The target is mouse WD repeat-containing protein 54 (Wdr54): MFRRERSIPLRSSAAALSNNLSVLQLPARDLTHFGVVHGPSAQLLSAAPEGVPLAQRQLHVKEGAGVSPPLITQVHWCVLPFRVLLVLTSHRGIQMYESDGSVMVYWHALDSGDASSVQAMFARGIAASVHFICVGTCSGRVLVFDIPAKGPNIVLSEELAGHQTPITDIATERAQGQDGVADMVTADDSGVLCVWRSGPEFTLLTRIPGFGVPCPSVQLWQGIVAAGYGNGQVRLYDASTGALHVQISAHARTISALDLAPEVGKLLSAAEDTFVHIWKLNRNPESGSIEVEHCHGECISDTQVCGARFCDPLGSSFAVTGYDLAEILRFGTV

The starting binder is a 119-residue nanobody: EVQLLESGGGEVQPGGSLRLSCAASGFTFSSYDISWYRQAPGKQREWVSTIRSGGRTNYAESVKGRFTISRDNAKNTLYLQMSSLRAEDTAVYYCARDSDYWSLSYDYWGQGTLVTVKP

The predicted pose of the binder on its target:
Amino acid sequence: MFRRERSIPLRSSAAALSNNLSVLQLPARDLTHFGVVHGPSAQLLSAAPEGVPLAQRQLHVKEGAGVSPPLITQVHWCVLPFRVLLVLTSHRGIQMYESDGSVMVYWHALDSGDASSVQAMFARGIAASVHFICVGTCSGRVLVFDIPAKGPNIVLSEELAGHQTPITDIATERAQGQDGVADMVTADDSGVLCVWRSGPEFTLLTRIPGFGVPCPSVQLWQGIVAAGYGNGQVRLYDASTGALHVQISAHARTISALDLAPEVGKLLSAAEDTFVHIWKLNRNPESGSIEVEHCHGECISDTQVCGARFCDPLGSSFAVTGYDLAEILRFGTV
Amino acid sequence: EVQLLESGGGEVQPGGSLRLSCAASGFTFSSYDISWYRQAPGKQREWVSTIRSGGRTNYAESVKGRFTISRDNAKNTLYLQMSSLRAEDTAVYYCARDSDYWSLSYDYWGQGTLVTVKP
Repeated sequence: MFRRERSIPLRSSAAALSNNLSVLQLPARDLTHFGVVHGPSAQLLSAAPEGVPLAQRQLHVKEGAGVSPPLITQVHWCVLPFRVLLVLTSHRGIQMYESDGSVMVYWHALDSGDASSVQAMFARGIAASVHFICVGTCSGRVLVFDIPAKGPNIVLSEELAGHQTPITDIATERAQGQDGVADMVTADDSGVLCVWRSGPEFTLLTRIPGFGVPCPSVQLWQGIVAAGYGNGQVRLYDASTGALHVQISAHARTISALDLAPEVGKLLSAAEDTFVHIWKLNRNPESGSIEVEHCHGECISDTQVCGARFCDPLGSSFAVTGYDLAEILRFGTV
Repeated sequence: EVQLLESGGGEVQPGGSLRLSCAASGFTFSSYDISWYRQAPGKQREWVSTIRSGGRTNYAESVKGRFTISRDNAKNTLYLQMSSLRAEDTAVYYCARDSDYWSLSYDYWGQGTLVTVKP
């Protein structure tokens, strides 16, 4: 089904971070962009569909003179109705750039107050929801930024309270939604999940309690919350009710990435156990039950997977980053 | 100054055809990728088609096989030949210039031309 294809070289190896691969699919331009974090820098790459490298750029977190650059936790392209921003989170906060990484348009520094005595300050978890960009923090607060169609007048419009431990990941509904409304899921280090609906104020729709295991990666598609946990489980919940429909012992170790190919309902899971699995998600049209079928398993020799993403909405190819691996591995169907 | 001016919109019956034009000035037209976008009432602007500086074309799935994008670099003009038109193709159509590999934020847009497909 899938076969190894040409790898894309990295200037520096991928850092051992969950969700350490961001992909921006650009079918209008026959391009794919990749983002990979290593320490205080993010590597941005543009490639043809077969993985032929076209361009690369390195992005560093800006800091004051004489200060060590902060470590980056995530990089992500936020696609909004009228613009695309490249968002970078770190131990000092949030930076937002034009889509090519060339110009910083906004900076938000995290408050170093009481939280610094217990946990390192950091931002983590990035998603676009309609015209908002949402970013998680180590306190469990989610910061909501209102993004104008053009210009630099970005404002912090809301802070969401639903979590008591650091945010691990945020994902927005991957299926075509209603105009001006998008659902979003947030996850934390205790495994708590919250489903939100965007609007003049974000509304908490569903809170799914944790069970003492972190949830590093989440996806939301057609009202299905897919969650990957630190114990290697994939769980599928109904987003409206919070009901657990499916529990899969998918991996032997921490799941480090989930992704979804929204046109075909394929879910990708990847873990520190060196495996990538692809699953097909369905709802039974009569009962509404969520069902899953295993489609493919791939062993990535001698590396813990840090990130894995589909490179197209049909799930015909996917890319993988691994700890201390100086290339992006690619897999595709014939 | 960079300018993009769309024309050729109008009313047409289902199954009909129209040809849109976009006259470009103020830049080296042949060096840029140029796209068509459309915006139906109450909906977000959506991508329709792109033609690269080298001539390669791409289409949104909703218009594949019905629309053809082309360019005439000698006349600095972009075209969109639309056939087999449907009611859902009713929209304001815009042309837009792309700046480089990395940017989705097109740096210049036309004012648009209205296409109405009447039942």

The site includes a short helix (target P27, A28 and R29), strands bearing target D30 and several leucines, and loops holding target P49, E50, S99 and D100. All structures and binding changes here are computed by a model, not measured.

Residues belong to the binder unless marked as the target's, and numbering runs sequentially along each chain, without an antibody scheme. Each step mutates the working design, the best one so far.

## Step 1

The starting nanobody cannot be placed reliably on the target, so its contacts are unknown. Would Y32N in CDR1, R56Y in CDR2, and D98Y and Y108H in CDR3 set it back?

No, predicted binding improves, and all four are kept. Y56 rests against target P49 and E50, and Y98 against target R29, while N32 and H108 make no lasting contact. The two rings plausibly supply useful packing surface, though no mutation is tested alone.

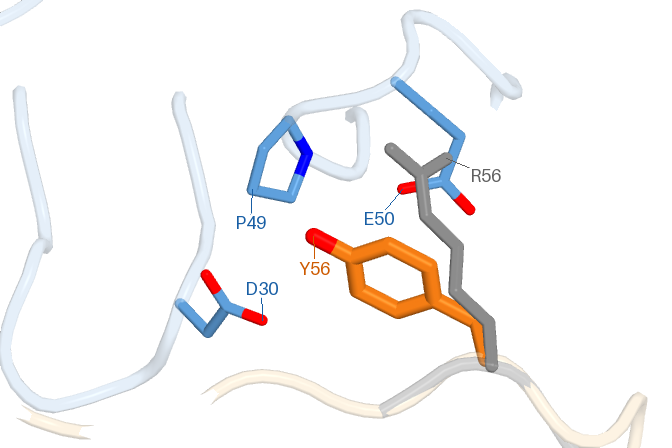
R56Y near target D30, P49 and E50, with the old binder laid onto the new pose (old side chain gray, new orange, target blue). Dashes in these pictures mark polar contacts in a single prediction; only those that persist from model to model count as bonds in the text.

## Step 2

In CDR3, Y101 lies against target L31, L54 and A55, L104 meets target L26, V84 and S99, and S105 grazes target R29. Would Y101L, L104T and S105Y strengthen the grip?

No, the predicted grip probably weakens, and the working design stands. The variant has no dependable pose. Shrinking two side chains that cover largely hydrophobic patches may be the cause.

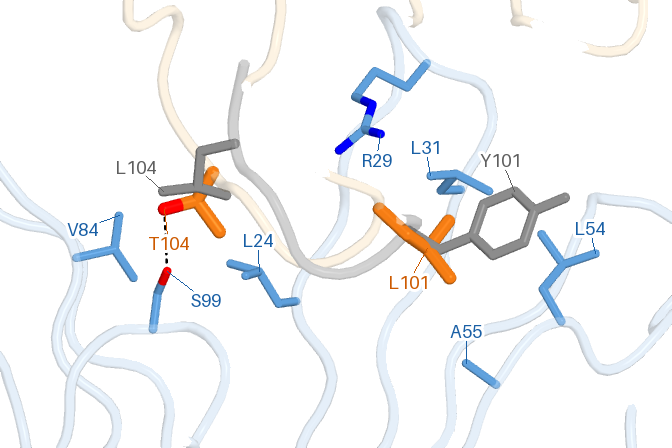
Y101L and L104T with target L24, R29, L31, L54, A55, V84 and S99.

## Step 3

Y98 touches target R29, and Y101 target L31, L54 and A55. Their neighbor W102 nestles among target H33, L44, L45, S46, A55, Q56, R57 and D100. Do Y98D, Y101I and W102L leave binding unchanged?

No, predicted binding goes down, and the mutations are dropped. With three aromatic rings gone, the binder's placement becomes uncertain. Leucine likely cannot cover the surface that tryptophan's broad indole spans.

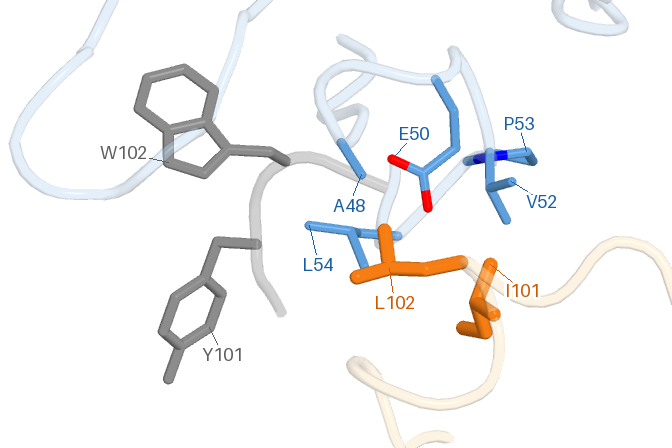
W102L and Y101I with target A48, E50, V52, P53 and L54, the old binder overlaid on the new pose.

## Step 4

Neither R97 nor S99 in CDR3 touches the target consistently. What do R97K and S99P do to the interaction?

Nothing notable; the modelled interaction holds, and neither is adopted. K97 preserves the positive charge and stays out of contact, while P99 only brushes target R29, so the interface seems little disturbed.

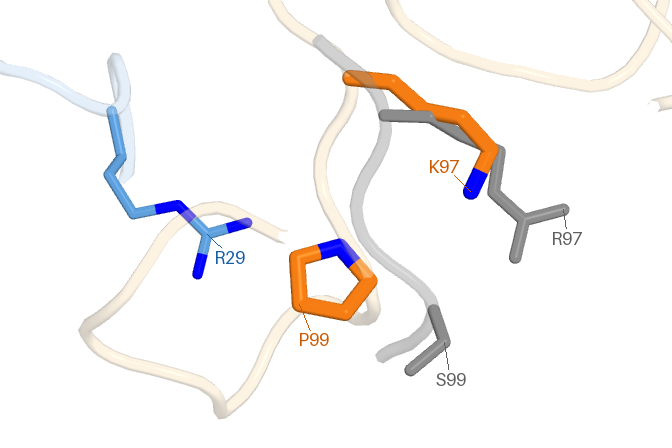
S99P and R97K with target R29.

## Step 5

Y56 leans on target P49 and E50, and S105 skims target R29. N32 and D33 in CDR1 and Y106 in CDR3 have no regular partner. Would a variant with N32Y, D33E, Y56R, S105E and Y106M bind better or worse?

Better, by prediction, and it becomes the working design. E33 forms a salt bridge with target R29, probably because glutamate reaches farther than aspartate. R56 pairs with the acidic target D30 and E50 and touches target P49. Y32, E105 and M106 stay unengaged.

Elsewhere, R52 and the Y101 backbone gain hydrogen bonds to target R29, while Y37 loses its bond to target A28 and W47 leaves target D30. The new charge pairs may explain the gain, but the five mutations cannot be separated.

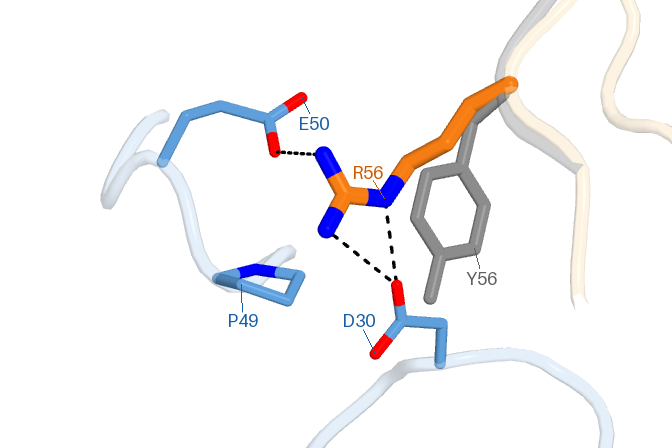
Y56R with target D30, P49 and E50, the old binder overlaid on the new pose.

## Step 6

R56 holds those two salt bridges, and L104 sits against target L26, V84 and S99. Would R56H and L104M be a step backward?

No, the prediction is more like standing still, and neither is kept. H56 hydrogen-bonds and packs with target D30, and the flexible M104 also reaches target L24. R52 picks up target L54, and Y101 target A55. Extra packing may offset the lost salt bridges.

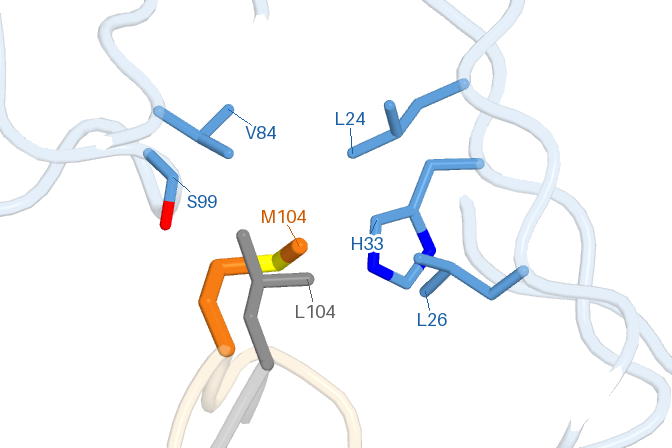
L104M with target L24, L26, H33, V84 and S99.

## Step 7

N58 in CDR2 hydrogen-bonds to the backbone of target P27, and Y98 lies against target R29. Would N58F and Y98E strengthen the grip?

No, the predicted grip is far weaker, with no reliable pose, and both are discarded. Phenylalanine cannot make asparagine's side-chain hydrogen bond. Glutamate complements arginine's charge but lacks tyrosine's flat face. Either loss could be responsible.

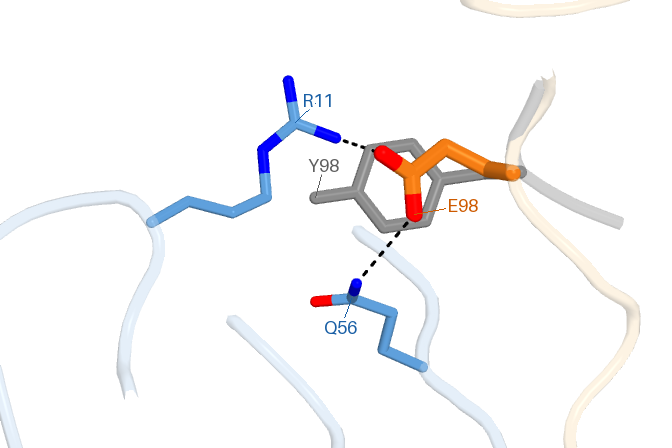
Y98E with target R11 and Q56, the old binder overlaid on the new pose.

## Step 8

Y98 still rests on target R29, and L104 on target L26, V84 and S99. Do Y98D and L104E leave binding unchanged?

No, computed binding falls sharply, and the pair is rejected. The model finds no convincing placement. Burying a carboxylate against leucine and valine is likely costly, and removing the ring at 98 may add to the loss.

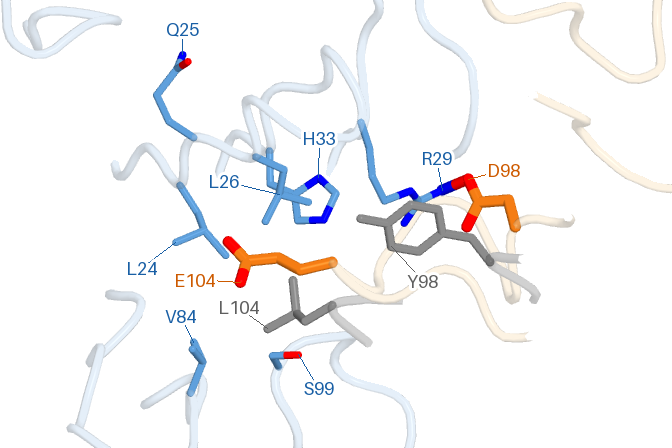
L104E and Y98D with target L24, Q25, L26, R29, H33, V84 and S99.

## Step 9

Y32 has no stable contact, while R56 bridges to target D30 and E50 and touches target P49. What do Y32N and R56Y do to the interaction?

They tighten the predicted interaction, and both carry forward. Y56 hydrogen-bonds to target D30 and lies against target E50, and N32 stays unengaged. R52 gains a salt bridge with target E50, while W47 loses target A28. With R52 supplying the charge, position 56 may be free to contribute a polar ring.

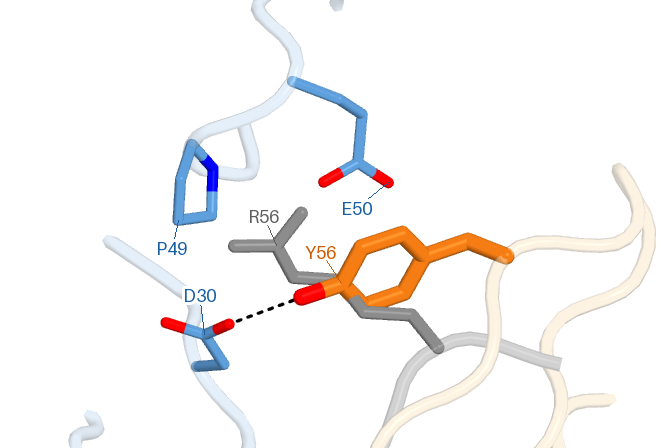
R56Y with target D30, P49 and E50.

## Step 10

Y56 engages target D30 and E50, whereas N32 and CDR2's T50 make no lasting contact. Would the N32Y, T50Q and Y56H variant bind better or worse?

Slightly worse in the model, so it is set aside. Q50 reaches target R29, but H56 only grazes target D30 and E50. The lost hydrogen bond at 56 may outweigh the new packing.

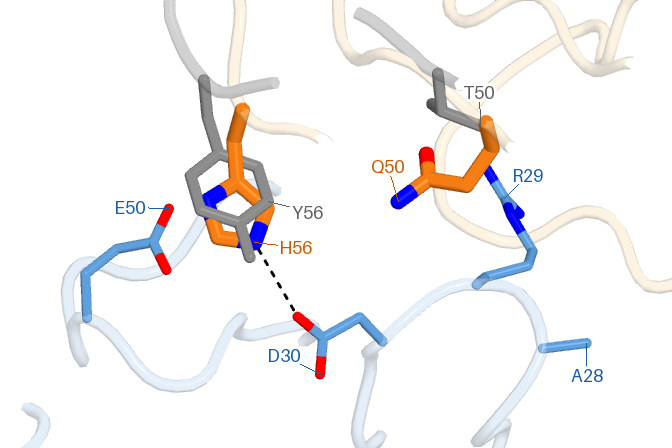
Y56H and T50Q with target A28, R29, D30 and E50.

## Step 11

Y56 again starts on target D30 and E50, with N32 and R97 out of steady contact. Would N32Y, Y56H and R97A be a step backward?

Yes, predicted binding worsens, and none is kept. H56 touches target E50 without bonding to target D30, and R52 slips off target L31. That missing bond may matter here too. Y32 and A97 find no partner, though alanine could alter how CDR3 is supported.

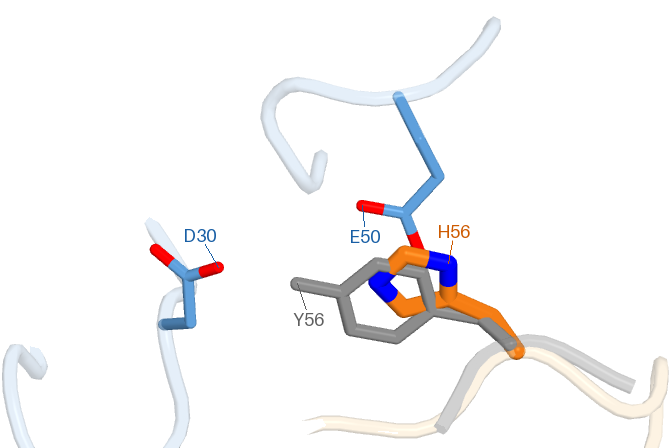
Y56H with target D30 and E50.

## Step 12

Within CDR2, T50 and G54 lack steady contacts, while Y56 bonds to target D30 and leans on target E50. Would T50H, G54S and Y56H strengthen the grip?

Yes, predicted binding strengthens greatly, and all three join the working design. H50 settles against target R29, S54 hydrogen-bonds to target E50, and H56 both bonds and packs with target D30. N58 bonds to the backbone of target P27 and A28, and framework W47 regains target A28, though R52 loses target L31.

Y56H also appears in the two preceding, weaker variants, where it makes no bond to target D30. Its value seems to depend on how its neighbors seat the loop.

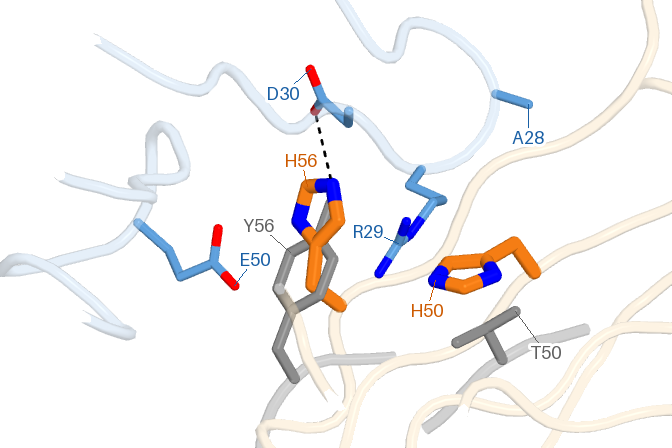
Y56H and T50H with target A28, R29, D30 and E50.

## Step 13

S103 in CDR3 hydrogen-bonds to target R29 through its own backbone. Does S103A leave binding unchanged?

Yes, it is essentially unchanged in the prediction, and serine stays. A103 makes the same backbone bond, which suggests that the hydroxyl contributes little.

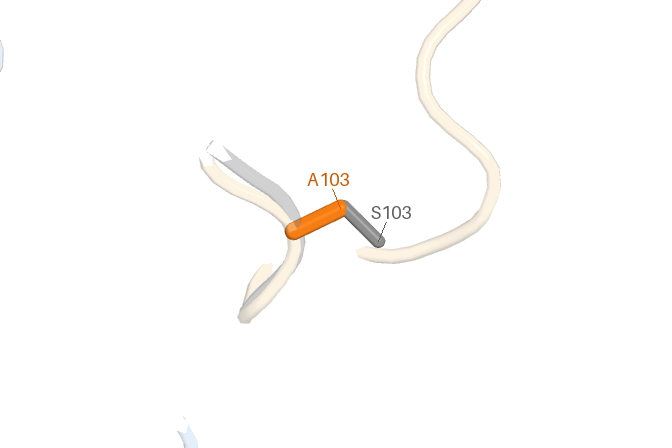
S103A, with no target residue close enough to draw.

## Step 14

I34 in CDR1 has no persistent target contact. What does I34M do to the interaction?

It tightens the modelled interaction slightly and is kept. M34 does not engage the target either, so the contacts do not explain the gain.

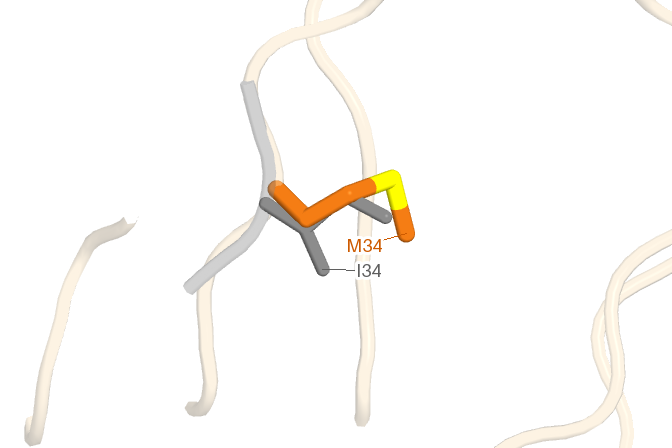
I34M, with no target residue within drawing range.

## Step 15

R52 in CDR2 hydrogen-bonds to the backbone of target R29 and D30 and forms a salt bridge with target E50. Would the R52W variant bind better or worse?

Neither; it is predicted to bind about the same, and arginine stays. W52 keeps the bond to target R29 and packs against target R29, L31, A48, P49 and V52. H56, N58 and Y101 gain contacts too, but W102 loses target L45, S46 and A55. These gains appear to cancel against the lost polar bonds and W102 packing.

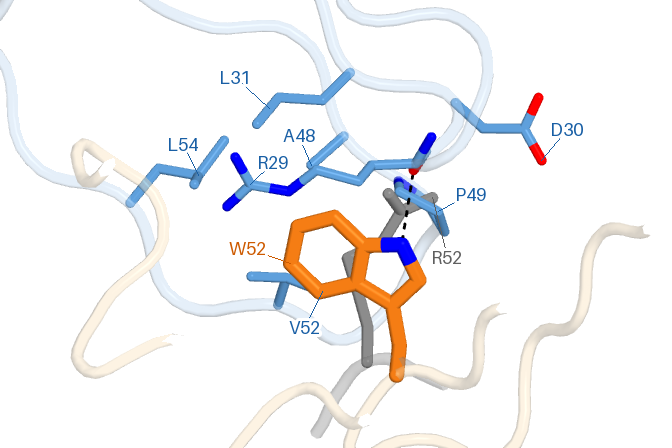
R52W with target R29, D30, L31, A48, P49, V52 and L54.

## Step 16

N32 and M34 in CDR1 and H108 in CDR3 all lack regular target partners. Would N32Y, M34I and H108V set the binder back?

No, computed binding stays about level, and none is adopted. The replacements are equally unengaged. Undoing I34M at no clear cost in this company fits its benefit being small.

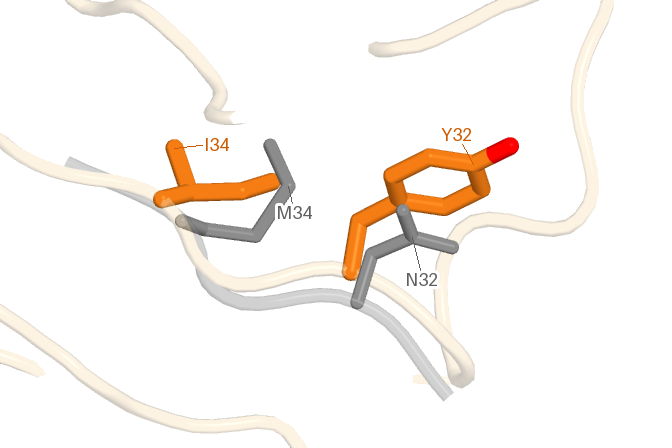
N32Y and M34I, with no target residue near enough to show.

## Step 17

Y98 lies against target R29, while N32 and H108 make no lasting contact. Would N32Y, Y98W and H108V strengthen the grip?

No, predicted binding stays roughly where it was, and the working design stands. W98 also rests on target R29, and Y101 picks up target L31. Either aromatic ring seems able to offer the arginine a flat face.

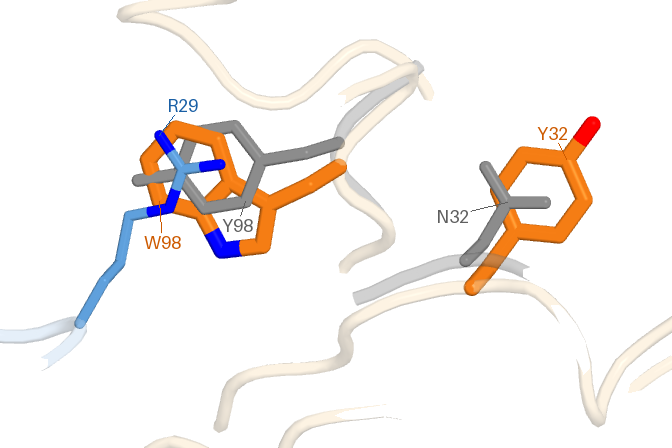
Y98W and N32Y with target R29.

## Step 18

In the current model S54 only brushes target E50, and N32 and H108 remain unengaged. Do N32Y, S54G and H108V leave binding unchanged?

No, predicted binding dips slightly, and the set is dropped. None of the new residues holds a contact. Since N32Y and H108V also occur in two neutral variants, S54G is the likeliest cause, perhaps through the lost touch or a more flexible CDR2.

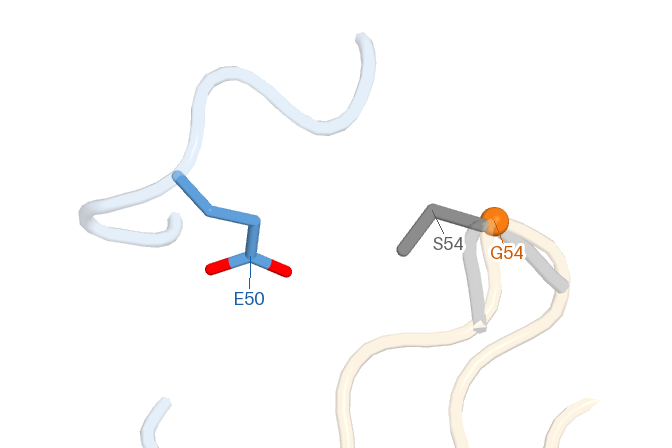
S54G with target E50.

## Step 19

Y98 meets target R29, and Y101 bonds to that arginine through its backbone while touching target L54. W102 spans target H33, L44 to S46, A55 to R57, and D100. What do Y98D, Y101D and W102I do to the interaction?

They loosen the predicted interaction severely and are rejected. No trustworthy pose remains. As in step 3, stripping these three rings probably removes much of CDR3's packing surface, and the added charges may be hard to bury.

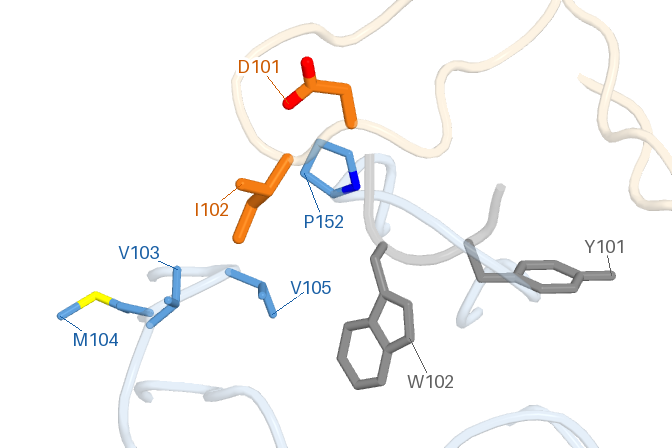
W102I and Y101D with target V103, M104, V105 and P152, the old binder overlaid on the new pose.

## The resulting design

The best design overall is the one from step 14: EVQLLESGGGEVQPGGSLRLSCAASGFTFSSNEMSWYRQAPGKQREWVSHIRSSGHTNYAESVKGRFTISRDNAKNTLYLQMSSLRAEDTAVYYCARYSDYWSLEMDHWGQGTLVTVKP

It carries Y32N, D33E, I34M, T50H, G54S, R56H, D98Y, S105E, Y106M and Y108H. It is predicted to bind far better than the start, with a confidently modelled interface.

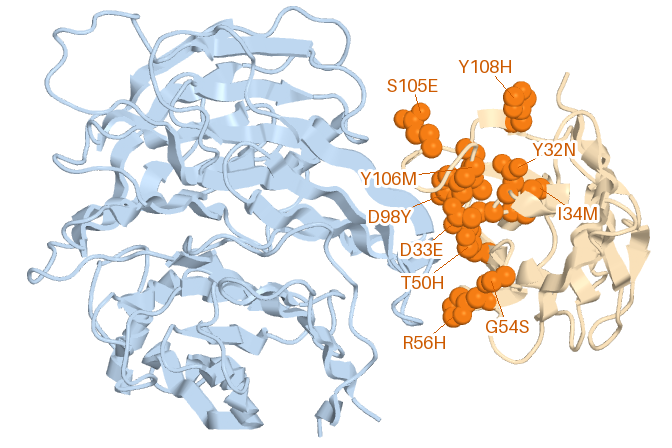
The final complex, with the target pale blue, the binder pale orange, and side chains that differ from the start as orange spheres.

## What this target wants

The predictions favor surrounding target R29 with a glutamate at 33 for a salt bridge, histidine at 50, and tyrosine or tryptophan at 98. The binder's backbone at 100, 101 and 103 adds hydrogen bonds to the same arginine.

Along target P27 to D30 and at target E50, they favor a polar CDR2. That means asparagine at 58 to bond to the target backbone, a residue at 56 placed to bond with target D30, and probably serine over glycine at 54. Arginine at 52 pairs with target E50, though tryptophan does about as well with more packing. Framework W47 covers target A28.

In CDR3, they favor bulk and hydrophobicity: tyrosine at 101 against target L54, tryptophan at 102 across the strands, and leucine or methionine at 104 against target L24, L26 and V84.

The variants predicted to fare worst put an acid at 98 together with an acid at 104, phenylalanine at 58, or loss of the rings at 101 and 102. Those combinations are the ones to avoid, although each mutation's share of the damage is unresolved.